Client: The target is a Pseudomonas acyltransferase, and the binder is a nanobody.

Target: MLQAFIVVDSCEYRLTGTPKIRKSFPKMLAGFELDTLIQRGLKVGENFSMQPDCFIDFSHCWLITIGSSVRFAPRVQLIAHDGSLRGTTGRVKIGLIKIGDNVFIGNGAIVLPGVTIGDNTVIGAGSVVTKDIPPNSVACGNPARVICATSDLANKGQTHPDAAVFDTNYTIERNISDSMKKEMIEALSNNGRIGYIHLK

Starting binder: EVQLVESGGGLVQAGGSLRLSCAASGFTISSNDSTWYRQAPGKEREWVAAIVENGVKIYADSVKGRFTISRDNSKNTVYLQMNSLKPEDTAVYYCNVQYDIGDFDSISYWGQGTQVTVSS

Backbone model:
Amino acid sequence: MLQAFIVVDSCEYRLTGTPKIRKSFPKMLAGFELDTLIQRGLKVGENFSMQPDCFIDFSHCWLITIGSSVRFAPRVQLIAHDGSLRGTTGRVKIGLIKIGDNVFIGNGAIVLPGVTIGDNTVIGAGSVVTKDIPPNSVACGNPARVICATSDLANKGQTHPDAAVFDTNYTIERNISDSMKKEMIEALSNNGRIGYIHLK
Amino acid sequence: EVQLVESGGGLVQAGGSLRLSCAASGFTISSNDSTWYRQAPGKEREWVAAIVENGVKIYADSVKGRFTISRDNSKNTVYLQMNSLKPEDTAVYYCNVQYDIGDFDSISYWGQGTQVTVSS
Repeated sequence: MLQAFIVVDSCEYRLTGTPKIRKSFPKMLAGFELDTLIQRGLKVGENFSMQPDCFIDFSHCWLITIGSSVRFAPRVQLIAHDGSLRGTTGRVKIGLIKIGDNVFIGNGAIVLPGVTIGDNTVIGAGSVVTKDIPPNSVACGNPARVICATSDLANKGQTHPDAAVFDTNYTIERNISDSMKKEMIEALSNNGRIGYIHLK
Repeated sequence: EVQLVESGGGLVQAGGSLRLSCAASGFTISSNDSTWYRQAPGKEREWVAAIVENGVKIYADSVKGRFTISRDNSKNTVYLQMNSLKPEDTAVYYCNVQYDIGDFDSISYWGQGTQVTVSS
């Protein structure tokens, strides 16, 4: 039984010294690794990516389906159960979560039980998605509401026309130099505070 | 009691038009999101169009430019105007409303459906 909760690590302590005895409960990080979630029944399409600190309901993840080309920003949470009324009703709510293809879920968004998010949809940062979001939508807020079509977001003619544009050399992945960082700060300080990095 | 009743389906030749209605009783449609779905025999239910409580309208790519969703709050009714119909639009069309029952929950209500058949 102990092994069911652990691919434990006490190894961070093994690498750094002599950790004492200590905890008798499993390390939570092991329960959240994507491969473990898939073994527990999470369904995930191709080209899924998630940033750090996301939380997928590890104890109910067989209720969750994620499509292809889905991207999670940091701190996204998928929650397939809700125990808030357990004390008064003796029940825990559960619900299916279905995320379509080509979906982006913004930083810190929370998806609640029973929600379907349609294909080609963008969920704004900090949103709490309490009900279904149709395909081709941009939704945000708490509770999240559709504010426009995804195509409308891409085609706004009122973007920042004079904004600075940088190439991919201005990224951590390409070892951006201190002088390039100063260049970015100066360009943005002098010209509207908003710029772009052109990927590719 | 909450009820959704679809009407306006029928048989039409390709290139023709139909207007579907979804009449609601027991709640006010202007306070909720309304969606049309369709289901052809042997296929999964397909989302078609939505009008959200704030009036934003969203369409599936396959119907954009041909179908128009609208709402008449005085009649508590949602419409789907379907123009330039194609045989692949043949399906049972369902009206759906998501009704909020609190900060953390909602209920989906569905109509019984109305058949649309487009002959070539």

Where is the site?

Consultant: It spans loops and strands, including target K131 to N136 and R145 to A149. Numbering runs sequentially along each chain, without an antibody scheme. All structures and binding effects here are computed, not measured. Each mutant is made from the parent, the best binder so far.

Client: How does predicted affinity change with V56->F and I58->D?

Consultant: It falls sharply. In the parent's CDR2, V56 rests on target C148, and I58 on target N136, V146 and A149. The mutant cannot be placed reliably. Added bulk or a charge against this largely nonpolar patch could be responsible.

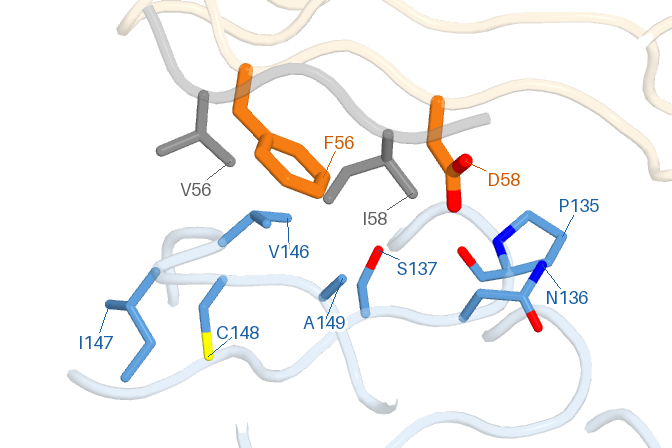
V56->F and I58->D near target N136 and V146 to A149, with old side chains gray, new ones orange and target residues blue. Only one of the repeated predictions is pictured each time, with dashes for its possible hydrogen bonds; the text counts only contacts that most of the models share.

Client: Is Y59->W a gain, a loss or neutral?

Consultant: Neutral, by prediction. Either residue hydrogen-bonds to target N136 through its own backbone, which probably explains the tolerance. Binder K64 loses its hydrogen bond to target S151 at no evident cost.

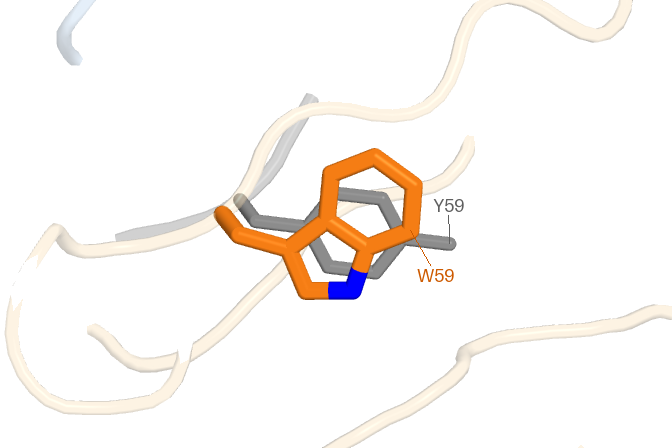
Y59->W, with no target residue near enough to draw.

Client: Does S108->K make the binder stickier?

Consultant: Yes, it is predicted to be stickier, and it becomes the parent. Serine at this CDR3 position has no lasting contact. The longer, positive lysine lies against target D132, forms a salt bridge with it and hydrogen-bonds to the target G114 backbone. That apparently outweighs losing binder K64's bond to target S151.

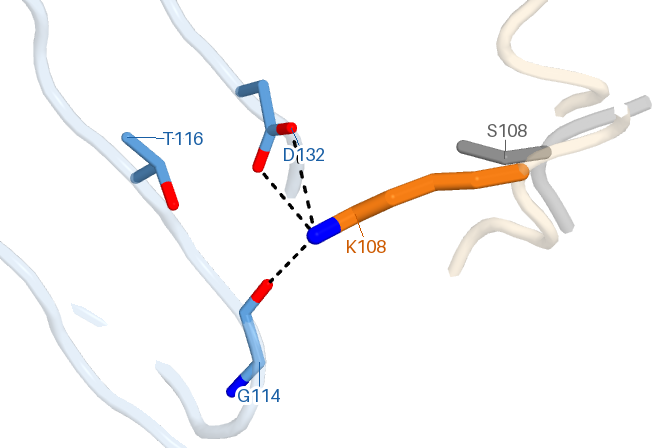
S108->K with target G114, T116 and D132.

Client: Would F104->S with D105->E disrupt binding?

Consultant: No, modelled binding looks undisturbed, and the parent stays. In CDR3, the phenylalanine only grazes target L112 and T130, while serine sits against T130. Either acid pairs with target K93, so little seems to change.

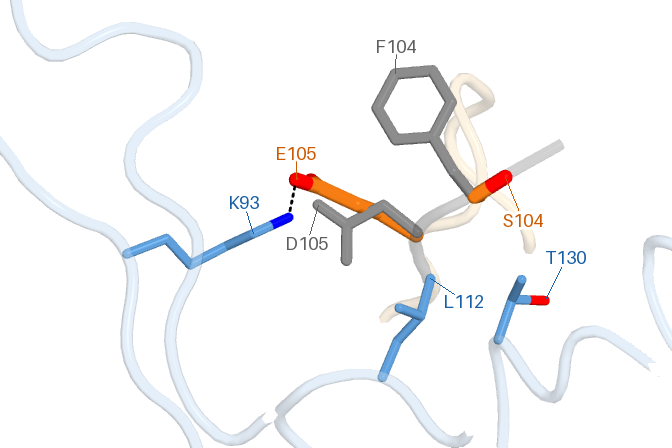
F104->S and D105->E with target K93, L112 and T130.

Client: If the parent acquires V56->I, which way does binding move?

Consultant: Upward, the prediction says, and I56 is kept. Valine meets only target C148, whereas isoleucine also reaches V146 and I147. Its extra carbon plausibly buries more of this hydrophobic strand.

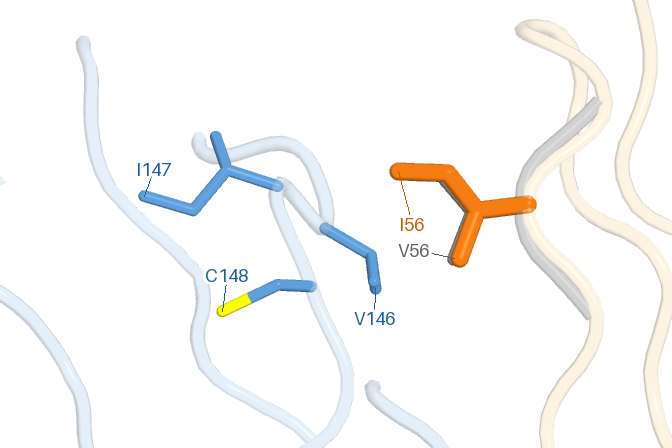
V56->I with target V146, I147 and C148.

Client: What does I56->Y do to predicted affinity?

Consultant: It falls. Tyrosine touches target C148 and A149 and hydrogen-bonds to target D152 and the A149 backbone, but leaves V146 and I147. Binder I58 also loses target A149, though binder E53 gains packing against target R145. The new contacts seem a poor trade for the hydrophobic fit.

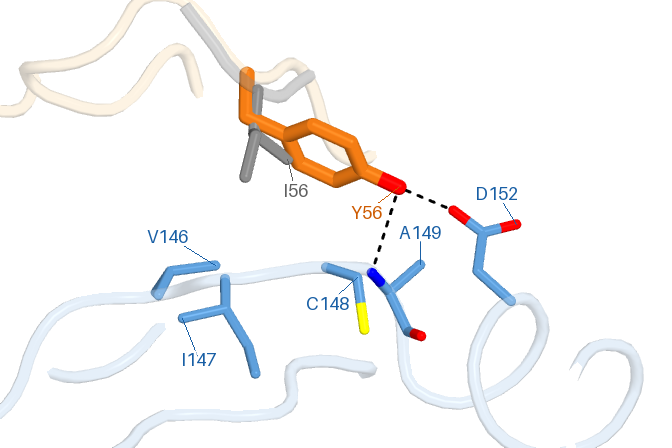
I56->Y with target V146 to A149 and D152.

Client: How would you label N54->V: gain, loss or neutral?

Consultant: A predicted loss. This CDR2 asparagine hydrogen-bonds to the backbone of target V146. Valine's side chain cannot, and merely brushes that residue. Binder E53 also loses a salt bridge to target K131, so both polar links may matter.

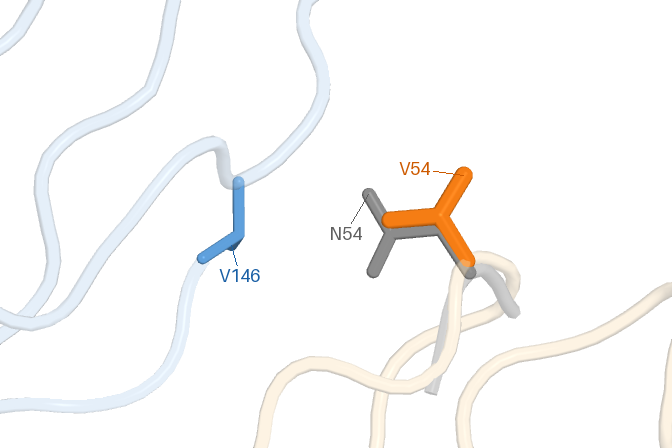
N54->V with target V146.

Client: Do F104->Y and S106->V make it stickier?

Consultant: Yes, stickier as modelled, and both carry forward. The old CDR3 residues only skim the surface. Tyrosine settles against target L112, V128 and T130 and hydrogen-bonds to target N142, while valine leans on target K131. Binder D100 loses its salt bridge to K131. Closer packing probably helps, but neither substitution can be credited alone.

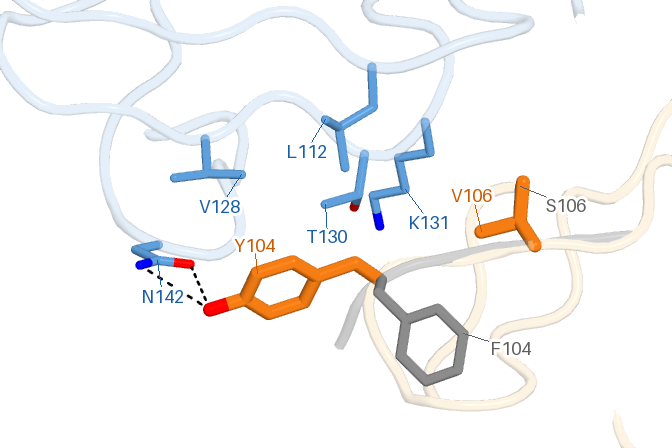
F104->Y and S106->V with target L112, V128, T130, K131 and N142.

Client: Would I58->L with D100->P disrupt binding?

Consultant: No, predicted binding is about level, so the parent stands. Leucine keeps target A149 and trades N136 and V146 for P134 and S137. Proline gives up the aspartate's salt bridge to target R145, and binder I56 slips off target C148. That bridge appears dispensable, at least in this pairing.

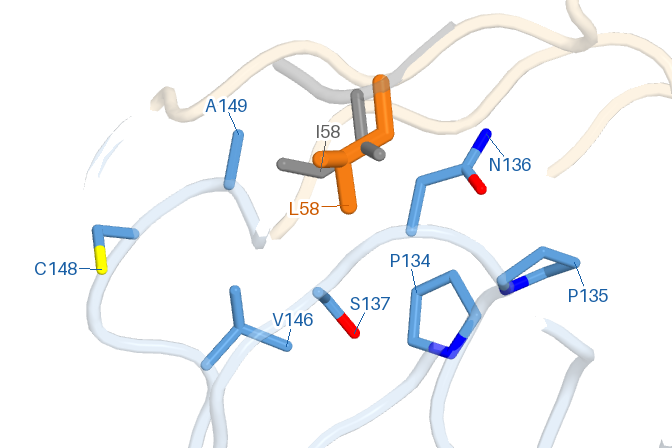
I58->L with target P134, N136, S137, V146 and A149.

Client: Where would binding go with A50->T and I56->T?

Consultant: Downward is the expectation. Binder position 50 touches target P134 either way. Binder T56, however, loses target V146 and scarcely reaches I147 and C148, and binder E53 loses its bridge to target K131. A smaller, more polar residue probably covers the strand poorly.

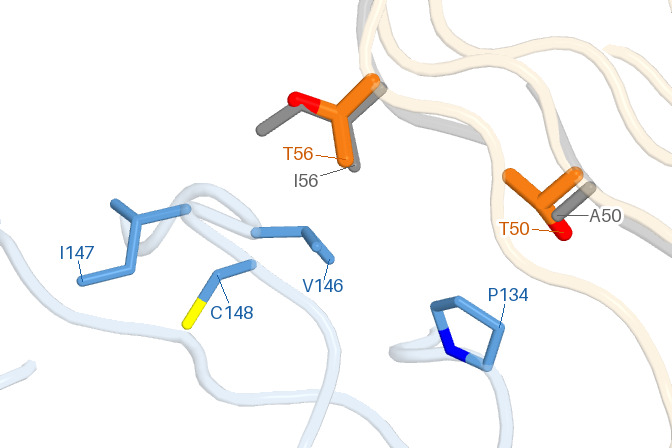
A50->T and I56->T with target P134 and V146 to C148.

Client: And predicted affinity with A50->T alone?

Consultant: It holds steady, and the parent keeps alanine. Threonine still meets target P134, although binder I56 loses target C148. This points to I56->T, alone or in combination, as the source of the previous drop.

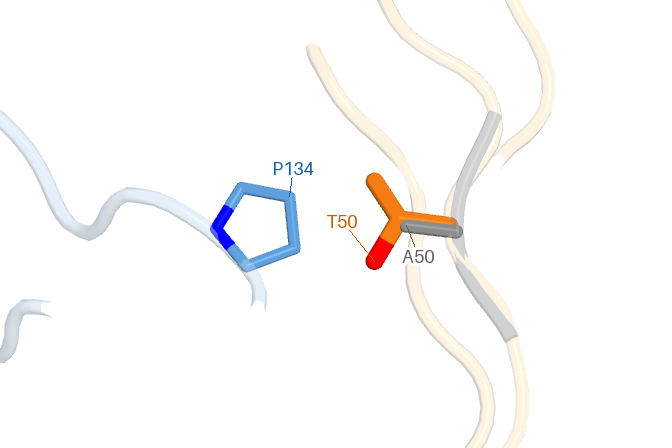
A50->T with target P134.

Client: Gain, loss or neutral for I58->T with K108->S?

Consultant: A large predicted loss. Threonine exchanges isoleucine's packing for glancing contact with target P134 to S137. Serine forfeits the links to target G114 and D132, though binder Q98 gains a hydrogen bond to D132. Undoing the helpful lysine likely contributes, but threonine's share is unresolved.

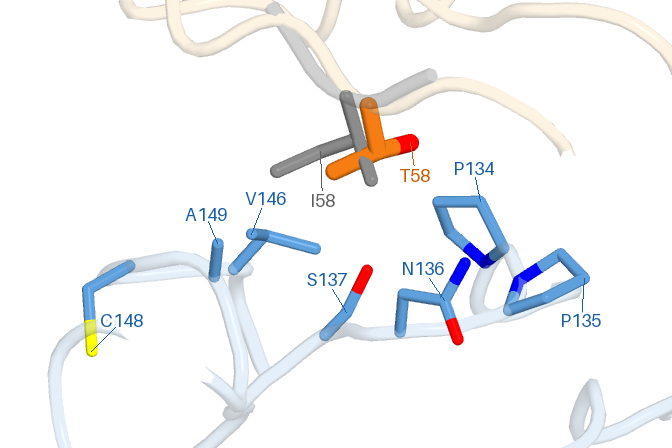
I58->T with target P134 to S137, V146 and A149.

Client: Is the I58->V mutant stickier?

Consultant: No, it is computed to be about equally sticky, and is not kept. Valine holds target A149 and picks up P134 in place of N136 and V146. The position seems to accept several aliphatic shapes.

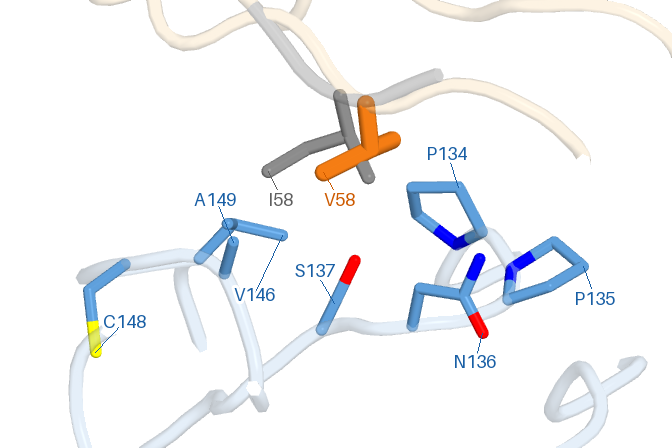
I58->V with target P134, N136, V146 and A149.

Client: Would E53->D disrupt binding?

Consultant: No, it looks undisturbed in the prediction, and the parent is unchanged. The shorter CDR2 acid still bridges target K131 and R145, suggesting that charge matters more than reach. Binder I56 loses target C148 without apparent penalty.

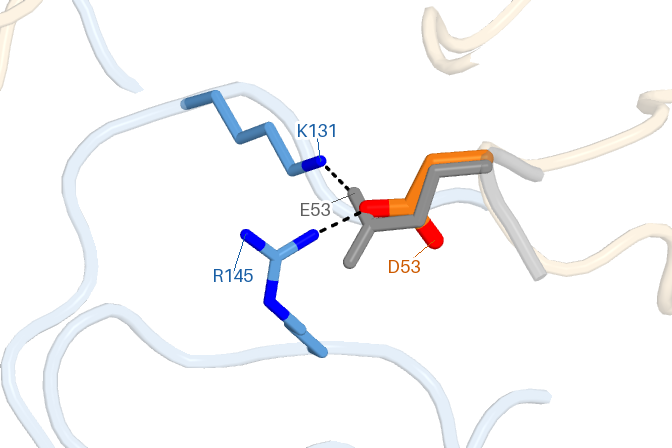
E53->D with target K131 and R145.

Client: Suppose the parent acquires E53->K and V106->M. Which way does binding move?

Consultant: Steeply downward, as modelled. Methionine rests on target K131 as valine does. Lysine loses both of the glutamate's salt bridges and puts a positive charge beside target R145. The charge reversal is the likelier cause, though it is not isolated.

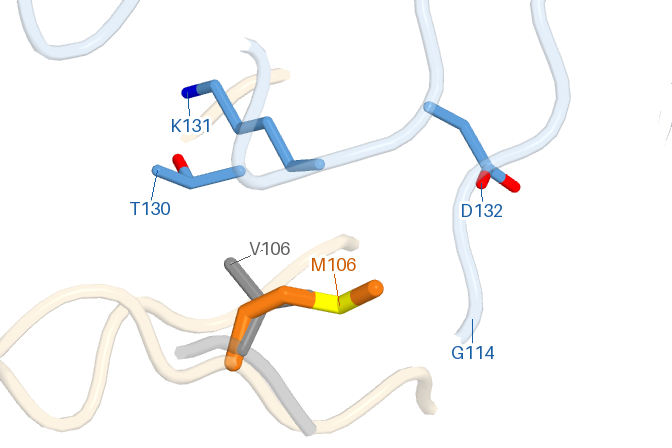
V106->M with target G114, T130, K131 and D132.

Client: Describe predicted affinity after V52->T and I58->L.

Consultant: It holds steady, and neither is adopted. Threonine, close to valine in shape, keeps this CDR2 contact with target V146. Leucine again lies against target P134, S137 and A149, while binder I56 loses target C148. Enough packing presumably survives.

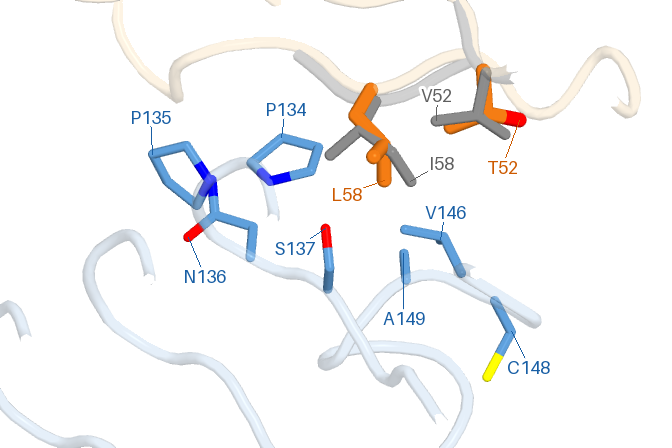
V52->T and I58->L with target P134, S137, V146 and A149.

Client: Which label fits V52->K with D100->L?

Consultant: A predicted loss, and a large one. The parent's V52 touches target V146, and its D100 pairs with target R145. The mutant has no trustworthy bound arrangement, so contacts cannot explain the drop. Since an earlier mutant tolerates losing that aspartate, I suspect the long, charged lysine at a nonpolar contact.

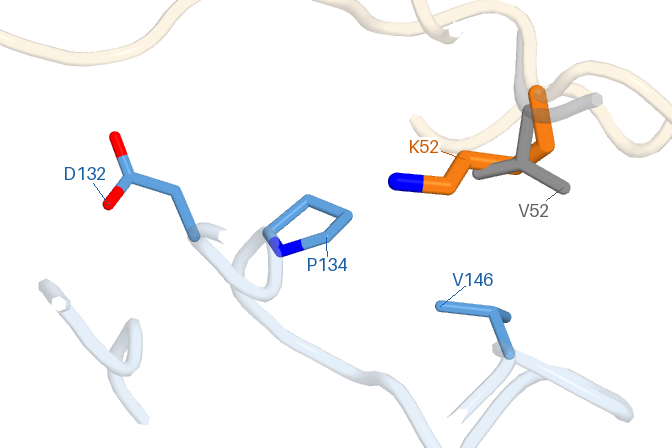
V52->K with target D132, P134 and V146.

Client: Which design is best overall?

Consultant: The one carrying V56->I, F104->Y, S106->V and S108->K. Its predicted binding is far better than the starting binder's, and its interface is confidently modelled.

Final binder: EVQLVESGGGLVQAGGSLRLSCAASGFTISSNDSTWYRQAPGKEREWVAAIVENGIKIYADSVKGRFTISRDNSKNTVYLQMNSLKPEDTAVYYCNVQYDIGDYDVIKYWGQGTQVTVSS

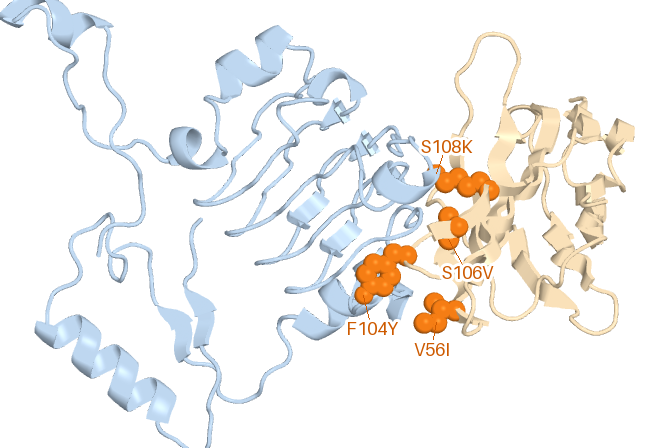
The final complex, with the target pale blue, the binder pale orange and the substituted side chains as orange spheres.

Client: What does this target want from a binder?

Consultant: In CDR2, the predictions favor aliphatic cover for the target strand from V146 to A149: isoleucine at binder position 56, and isoleucine, leucine or valine at 58. They also favor compact residues at 50 and 52, either acid at 53 facing target K131 and R145, and asparagine at 54 for its hydrogen bond.

In CDR3, they favor lysine at 108 against target D132, and tyrosine at 104 together with valine at 106. Either acid at 105 pairs with target K93. Binder D33, W47 and Q98 also contact the target, but are never varied.

The predictions argue against tyrosine at binder position 56 and valine at 54. With less certainty, because these substitutions come in pairs, they also discourage phenylalanine or threonine at 56, aspartate or threonine at 58, and lysine at 52 or 53.